# Designing a minibinder against a DUF2528 family protein

The target is a DUF2528 family protein from Pseudomonadota.

Target sequence: MKKRYKLDSGMDTSITLEIDTGKIPEDLAREINAFWIEGDYILDLSDGDAFQAVARRAAGPLLGYLLDGYHERGAVETLAGDEGWPDAANGGITIIDHEIPLLGSGDFEVTEIAA

Starting binder sequence: SNEEEEIEEGRRMVAVDPHLREVFERLKKKIARESGGALSDEEVEEAALRFLKRNSQMPKPTMDKYLNQ

Co-folded model of the target and the binder:
């Protein structure tokens, strides 16, 4: 079975993740979430949904890789090699869509301020 | 302010998560010790809450090592 989660942070940052629960079953999802110091807090925010907790956990690192210039598959492959992430994350988590801030030199509003 | 928002989020995290409550108490002791008495109890508490919010993506083994230093 596959579950999709759209995660939004502010007005300009989002990521949509699909979790294949055949590759990441619930017990593995709970184990992934429990590795981190705020695991119980995130599970509570997720209303006890371990797959939502995993999606919350993955969103930040994946967005970070995307900002660094990784394509979507590369971001997930990299995550799956990180501490606290099982190999099953590669293919068990898929980026469906994302939005990252525009950070080009021309995208900024500039104000000179007093020194 | 951003500092006040971080402190408030840290309080919510600690209120819900028993593990973070234990970590919070240990972290306050560590901060107080390292400050050499330069920080009030309130300043120690707020620094600990901000640390937890800013480092929420820390592995449990890593936090344990940090707290045992």
């Amino acid at each position: 079975m596959k579950k999709r989660y759209k995660l939004d942070s502010g007005m300009d940052t989002s990521i949509t993740l699909e979790i294949d629960t055949g590759k990441i079953p619930e017990d593995l999802a709970r184990e992934i979430n429990a590795f981190w110091i705020e695991g119980d807090y995130i599970l509570d925010l997720s209303d006890g949904d371990a797959f939502q907790a995993v999606a919350r956990r993955a969103a930040g690192p994946l967005l970070g890789y995307l900002l660094d210039g990784y394509h979507e598959r590369g971001a997930v492959e990299t995550l799956a090699g990180d501490e606290g992430w099982p190999d099953a994350a590669n293919g068990g988590i898929t980026i469906i869509d994302h939005e990252i801030p525009l950070l080009g030199s021309g995208d900024f509003e500039v104000t000179e301020i007093a020194a | 302010s951003n500092e006040e928002e971080e402190i408030e989020e840290g309080r919510r995290m600690v209120a819900v998560d028993p593990h973070l409550r234990e970590v919070f108490e240990r972290l306050k002791k560590k901060i107080a010790r390292e400050s050499g008495g330069a920080l009030s109890d309130e300043e120690v508490e707020e620094a600990a809450l901000r640390f937890l919010k800013r480092n929420s993506q820390m592995p449990k083994p890593t936090m344990d090592k940090y707290l045992n230093q």

All structures and binding effects here are computed predictions, not experimental findings.

## The binder's 56–59 loop and nearby helices

Q: Would M58F leave the binder holding the target any differently from its parent, the best design so far?

A: Yes, more weakly, by prediction. In this loop, Met58 and Phe58 both rest against target Ile37 and share a backbone hydrogen bond with it. The contacts do not explain the loss, though flexible methionine may fit better than a rigid ring.

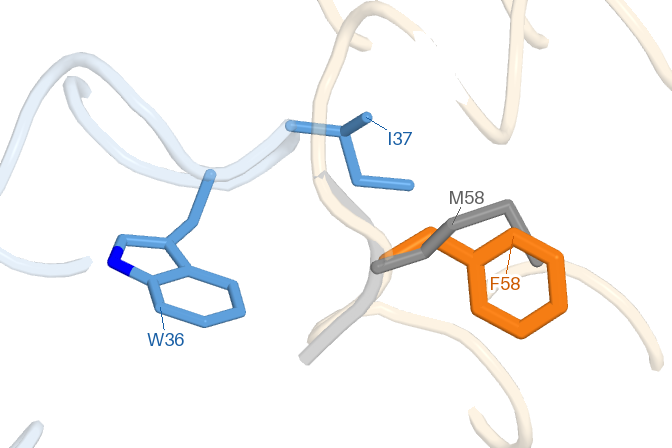
M58F beside target Trp36 and Ile37, with the old side chain gray, the new one orange and target residues blue. Dashes in these pictures mark polar contacts in a single prediction; the discussion ignores those that don't recur across predictions.

Q: Should we worry that V44A, L52I and K53R might wreck binding?

A: No, they are predicted to enhance it, and all three join the parent. Of these third-helix residues, only Leu52 grazes the target, at Ile37, and no replacement makes lasting contact. The interface offers no explanation, and no single substitution can take the credit.

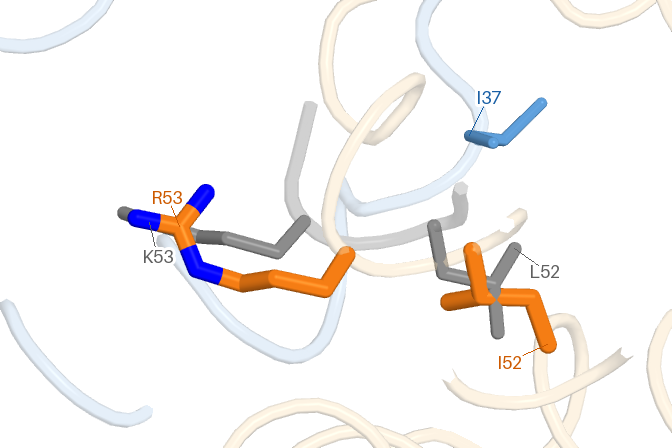
L52I and K53R with target Ile37.

Q: Do V16I, L20R and N55M together hurt or help?

A: They hurt predicted binding badly, leaving no reliable bound arrangement. In the parent, first-helix Val16 lies against target Tyr41, second-helix Leu20 meets target Ile37 and Glu38, and third-helix Asn55 skims that same Ile37. Arginine's charge may be unwelcome beside hydrophobic Ile37, but this trial cannot separate the substitutions.

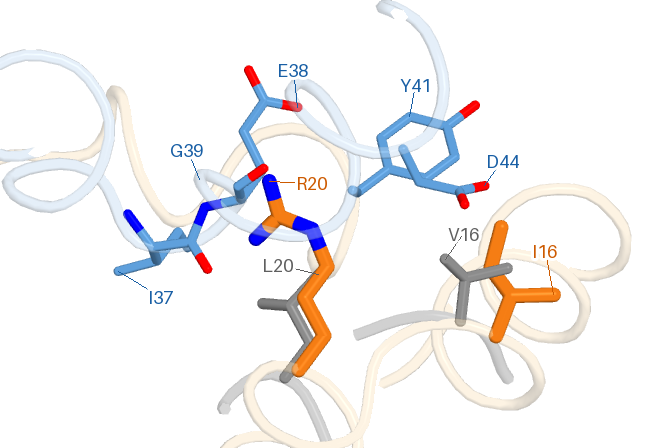
L20R and V16I laid onto the parent's pose, near target Ile37, Glu38 and Tyr41.

Q: How does S56R compare with the parent?

A: It probably underperforms. Loop residue Ser56 hydrogen-bonds to target Glu38, and arginine forms a salt bridge instead. Binder Asp17 gains contacts with target Glu38 and Gly39, but binder Asp17, His19 and Lys60 lose their packing against target Tyr41, Ile37 and Phe35, respectively. Accommodating the long side chain may cost more than the charge pair returns.

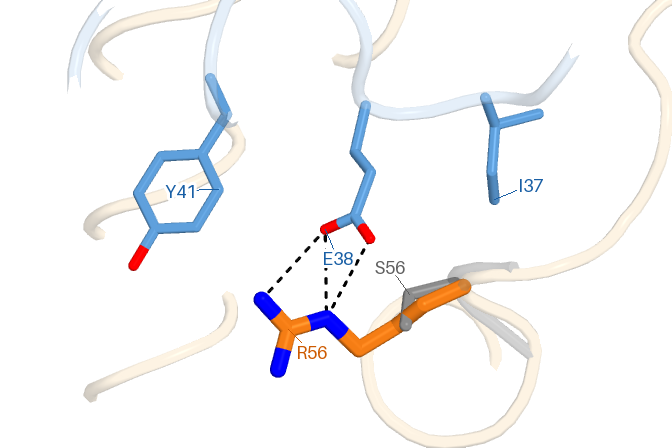
S56R with target Ile37, Glu38 and Tyr41.

## Around binder positions 17 and 57

Q: What is the expected outcome of E9W, D17R and L20K?

A: Greatly diminished predicted binding, with no dependable placement on the target. In the parent, first-helix Glu9 hydrogen-bonds to target Tyr41, and loop residue Asp17 to the backbone of target Asp40 and Tyr41. Replacing both while putting a charge at hydrophobic binder position 20 offers several possible causes.

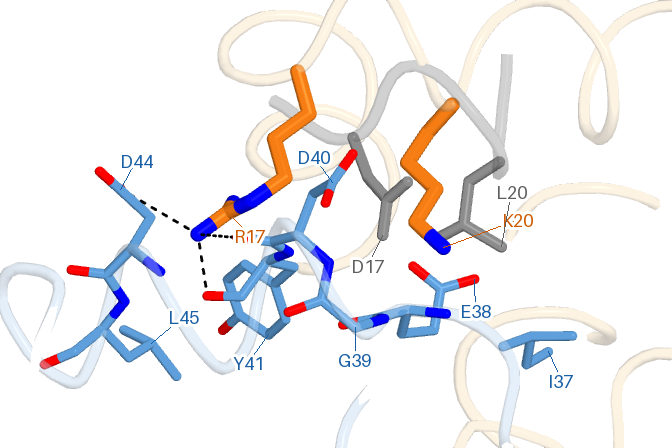
D17R and L20K with target Ile37, Glu38, Asp40 and Tyr41.

Q: Does the Q57R variant lose affinity?

A: Yes, predicted affinity falls. The binder's loop residue Gln57 brushes target Trp36, Glu38 and Arg57, and its replacement reaches only the first two. Repulsion between the new arginine and the target's Arg57 is a plausible reason.

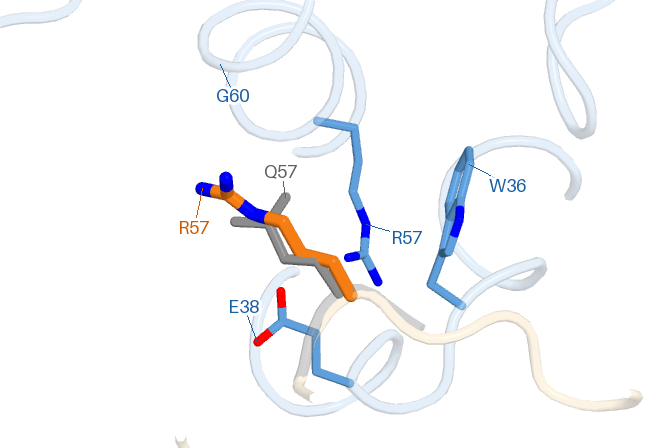
Q57R with target Trp36, Glu38 and Arg57.

Q: Would D17A change how the binder holds the target?

A: Yes, it is predicted to bind far more weakly, and no convincing complex emerges. Alanine removes a negative charge close to target Asp40, but its methyl group cannot replace aspartate's hydrogen bonds to the target backbone. This suggests that the loop needs a polar anchor here.

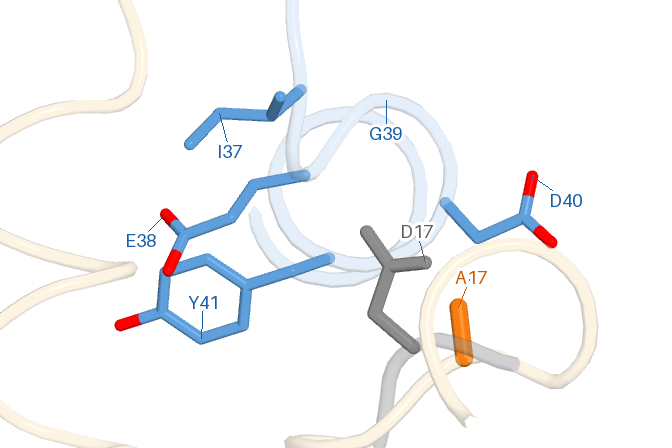
D17A with target Gly39, Asp40 and Tyr41.

Q: Is there reason to fear for binding with A15E, L20A and P61A?

A: Yes, it is predicted to worsen sharply. Binder position 15 has no lasting contact either way. The alanines give up Leu20's packing against target Ile37 and Glu38, and fourth-helix Pro61's against target Phe35. Binder Met58 and Lys60 lose packing too. The lost hydrophobic contact probably outweighs new hydrogen bonds to target Arg57.

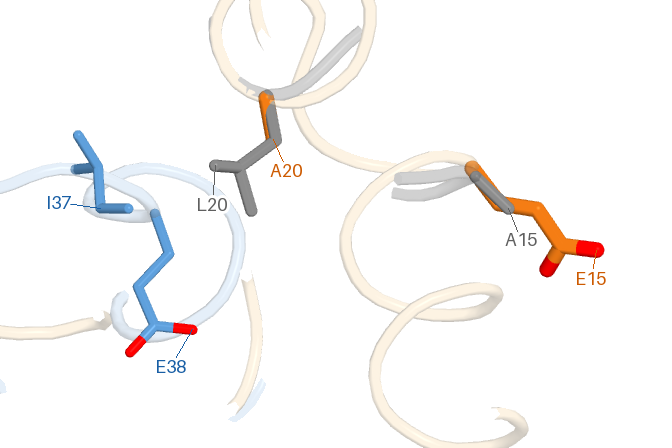
L20A and A15E with target Ile37 and Glu38.

Q: Does D17S hurt or help?

A: It helps predicted binding and is carried forward. Serine hydrogen-bonds to target Asp40, replacing aspartate's bonds to the backbone there. Given the alanine result, the likely benefit is shedding the repelling charge while keeping a hydrogen bond.

Elsewhere, binder Ser56 gains a backbone hydrogen bond with target Glu38, and binder Gln57 settles against target Arg57. Binder His19 and Leu20 lose their packing against target Ile37 and Glu38, respectively.

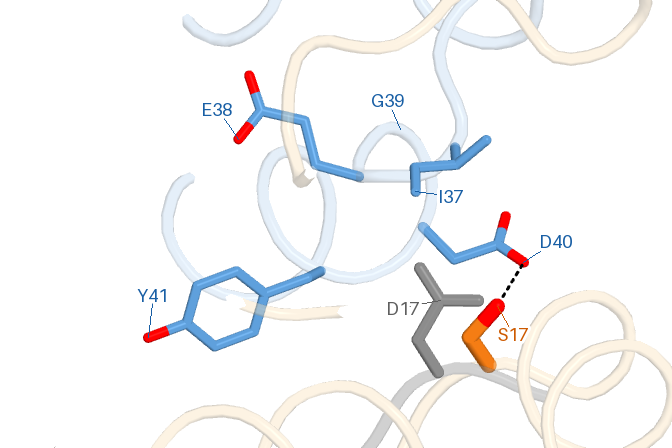
D17S with target Gly39, Asp40 and Tyr41.

Q: How do L20M, Q57G and Y66F measure up against this parent?

A: The variant probably falls short. Binder Met20 still meets target Ile37, and fourth-helix position 66 makes no stable contact before or after. Glycine gives up the packing against target Arg57 and may loosen the loop, although its effect is not isolated.

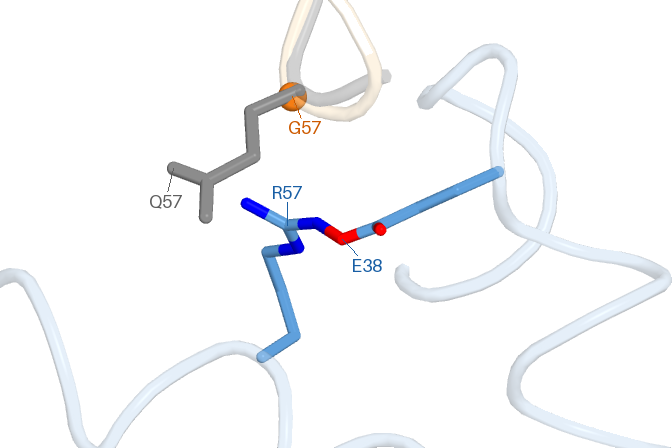
Q57G with target Glu38 and Arg57.

## The periphery and the target's aromatic residues

Q: What should we expect from E6D?

A: Probably unchanged binding in the prediction, so the parent keeps Glu6. Neither acidic side chain engages the target from this first-helix position. A hydrogen bond appears between binder Glu9 and target Tyr41 without evident benefit.

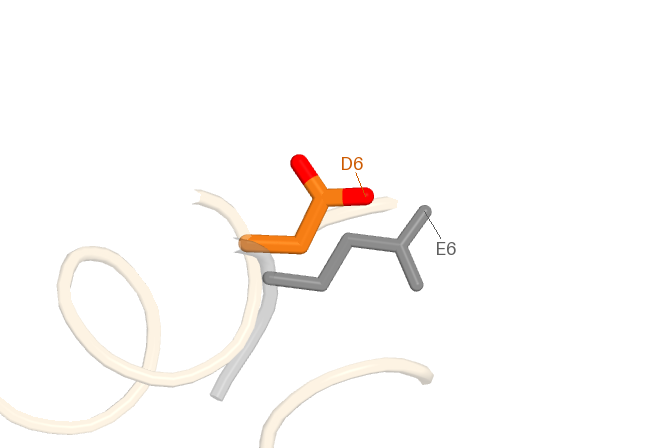
E6D, with no target residue near enough to draw.

Q: Does combining Q57H, P59F and M63R cost affinity?

A: Yes, predicted affinity drops steeply, and the binder's placement becomes uncertain. The parent's Gln57 leans on target Arg57, its loop residue Pro59 on target Phe35 and Trp36, and its fourth-helix Met63 on target Ile37. Losing proline's rigidity or bringing charge to this hydrophobic patch could each contribute.

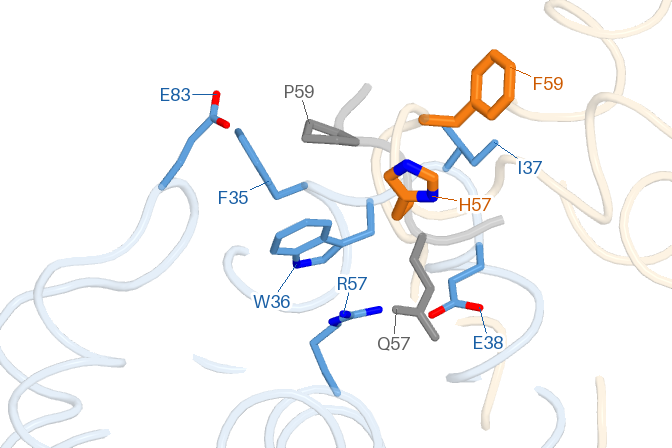
Q57H and P59F laid onto the parent's pose, near target Phe35, Trp36 and Arg57.

Q: Would M13Q, N55F and P59S make any difference to binding?

A: Yes, it is modelled as much weaker, with no trustworthy pose. Binder Met13 and Pro59 lie against aromatic target residues, Tyr41 for the first and Phe35 and Trp36 for the second, and polar replacements may suit those rings poorly. Added bulk at binder position 55, which only skims target Ile37, could also matter.

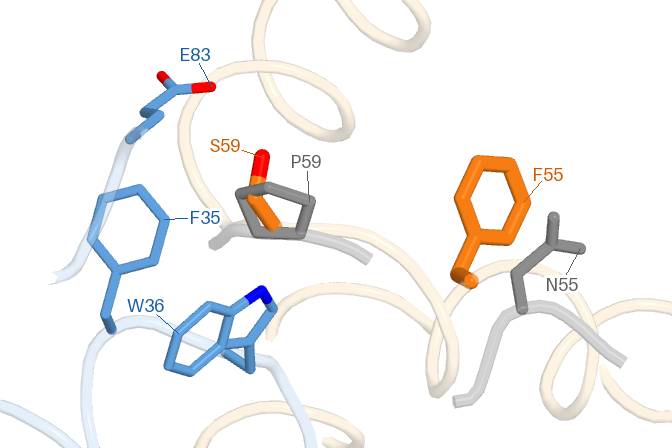
P59S and N55F with target Phe35, Trp36 and Glu83.

Q: Should we be concerned that E22D might spoil binding?

A: No, it seems to leave predicted binding alone, and it is not adopted. This second-helix position keeps its charge and stays off the target. Binder Met58 loses its packing against target Ile37, apparently at little cost.

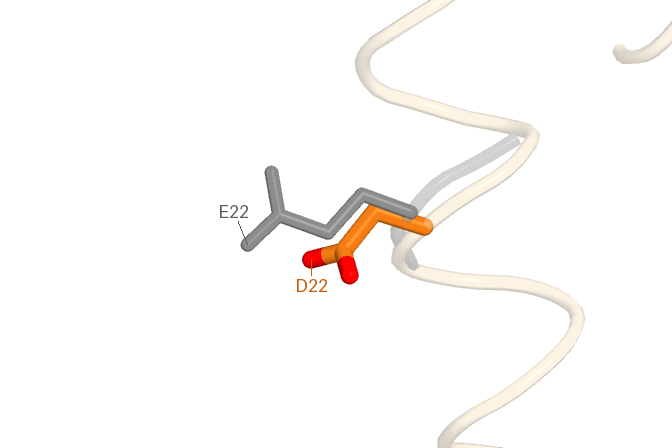
E22D, with no target residue close enough to show.

Q: Is M13I harmful or helpful?

A: Harmful, according to the prediction. From the first helix, Met13 reaches both Glu38 and Tyr41 of the target, whereas the shorter, branched isoleucine meets only Tyr41. Reach seems to matter here as well as hydrophobicity.

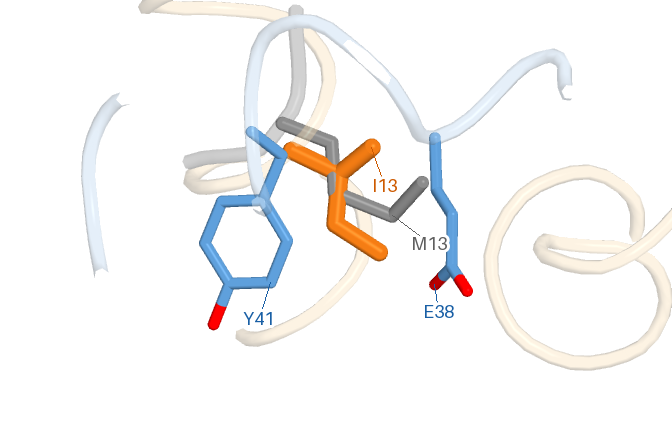
M13I with target Glu38 and Tyr41.

## Beside target Ile37 and Glu38

Q: How does S56N fare against the parent?

A: It probably matches it, so Ser56 stays. Asparagine preserves the backbone hydrogen bond with target Glu38 and adds another bond to that residue, while binder Gln57 loses its packing against target Arg57. Gain and loss may cancel.

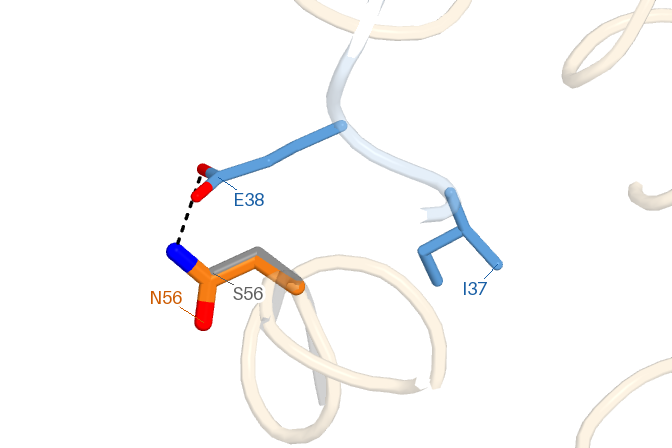
S56N with target Ile37 and Glu38.

Q: What binding outcome is expected for S56W?

A: Predicted binding is greatly diminished. Tryptophan still touches target Glu38, but the backbone hydrogen bond disappears, as does binder Gln57's packing against target Arg57. Together with the arginine and asparagine trials, this suggests that the loop sits properly only with a compact residue here.

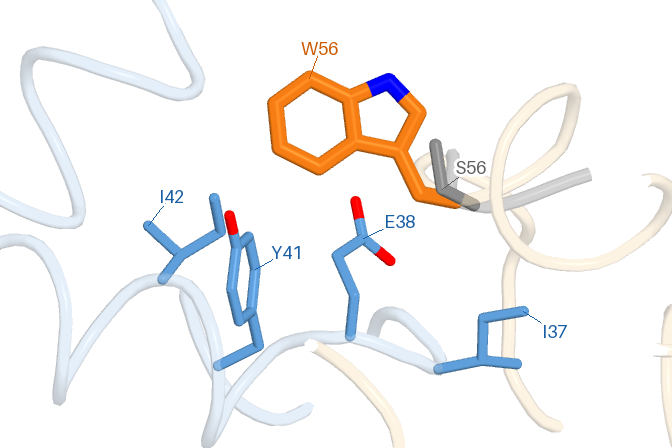
S56W with target Ile37, Glu38, Tyr41 and Ile42.

Q: Does the H19Y variant lose affinity?

A: No, it gains predicted affinity and is kept. In the second helix, His19 only grazes target Asp40, whereas tyrosine rests against target Ile37. Its larger ring probably covers that hydrophobic side chain better. Binder Glu9 also regains its hydrogen bond to target Tyr41.

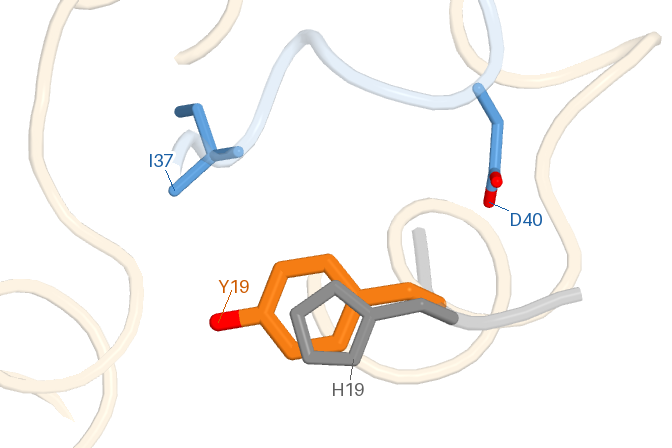
H19Y with target Ile37 and Asp40.

## The whole interface

The best design carries D17S, H19Y, V44A, L52I and K53R. It is predicted to bind far better than the starting design, with a confidently modelled interface.

Final binder sequence: SNEEEEIEEGRRMVAVSPYLREVFERLKKKIARESGGALSDEEAEEAALRFIRRNSQMPKPTMDKYLNQ

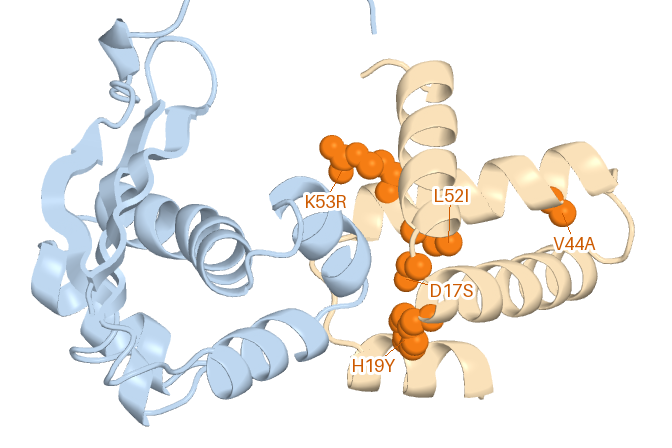
The final complex, with the target pale blue, the binder pale orange and side chains that differ from the start as orange spheres.

The predictions favor a binder that covers target Phe35, Trp36 and Ile37 with nonpolar surface. Binder Tyr19, Leu20, Met58 and Met63 surround the isoleucine, while Pro59 and Pro61 meet the aromatic patch. Backbone hydrogen bonds join binder Ser56, Met58 and Lys60 to target Glu38, Ile37 and Phe35, respectively. Alongside, binder Glu9, Met13 and Val16 engage target Tyr41.

Single substitutions in the binder favor a small, neutral hydrogen-bonding residue at 17, tyrosine at 19, flexible methionine at 13 and 58, and serine or asparagine at 56. Support for Leu20, the prolines and Met63 is less direct, since they change only in combinations. The predictions argue against alanine at 17, arginine at 57, bulk at 56 even when it brings a salt bridge and, more tentatively, positive charge at 20 or 63.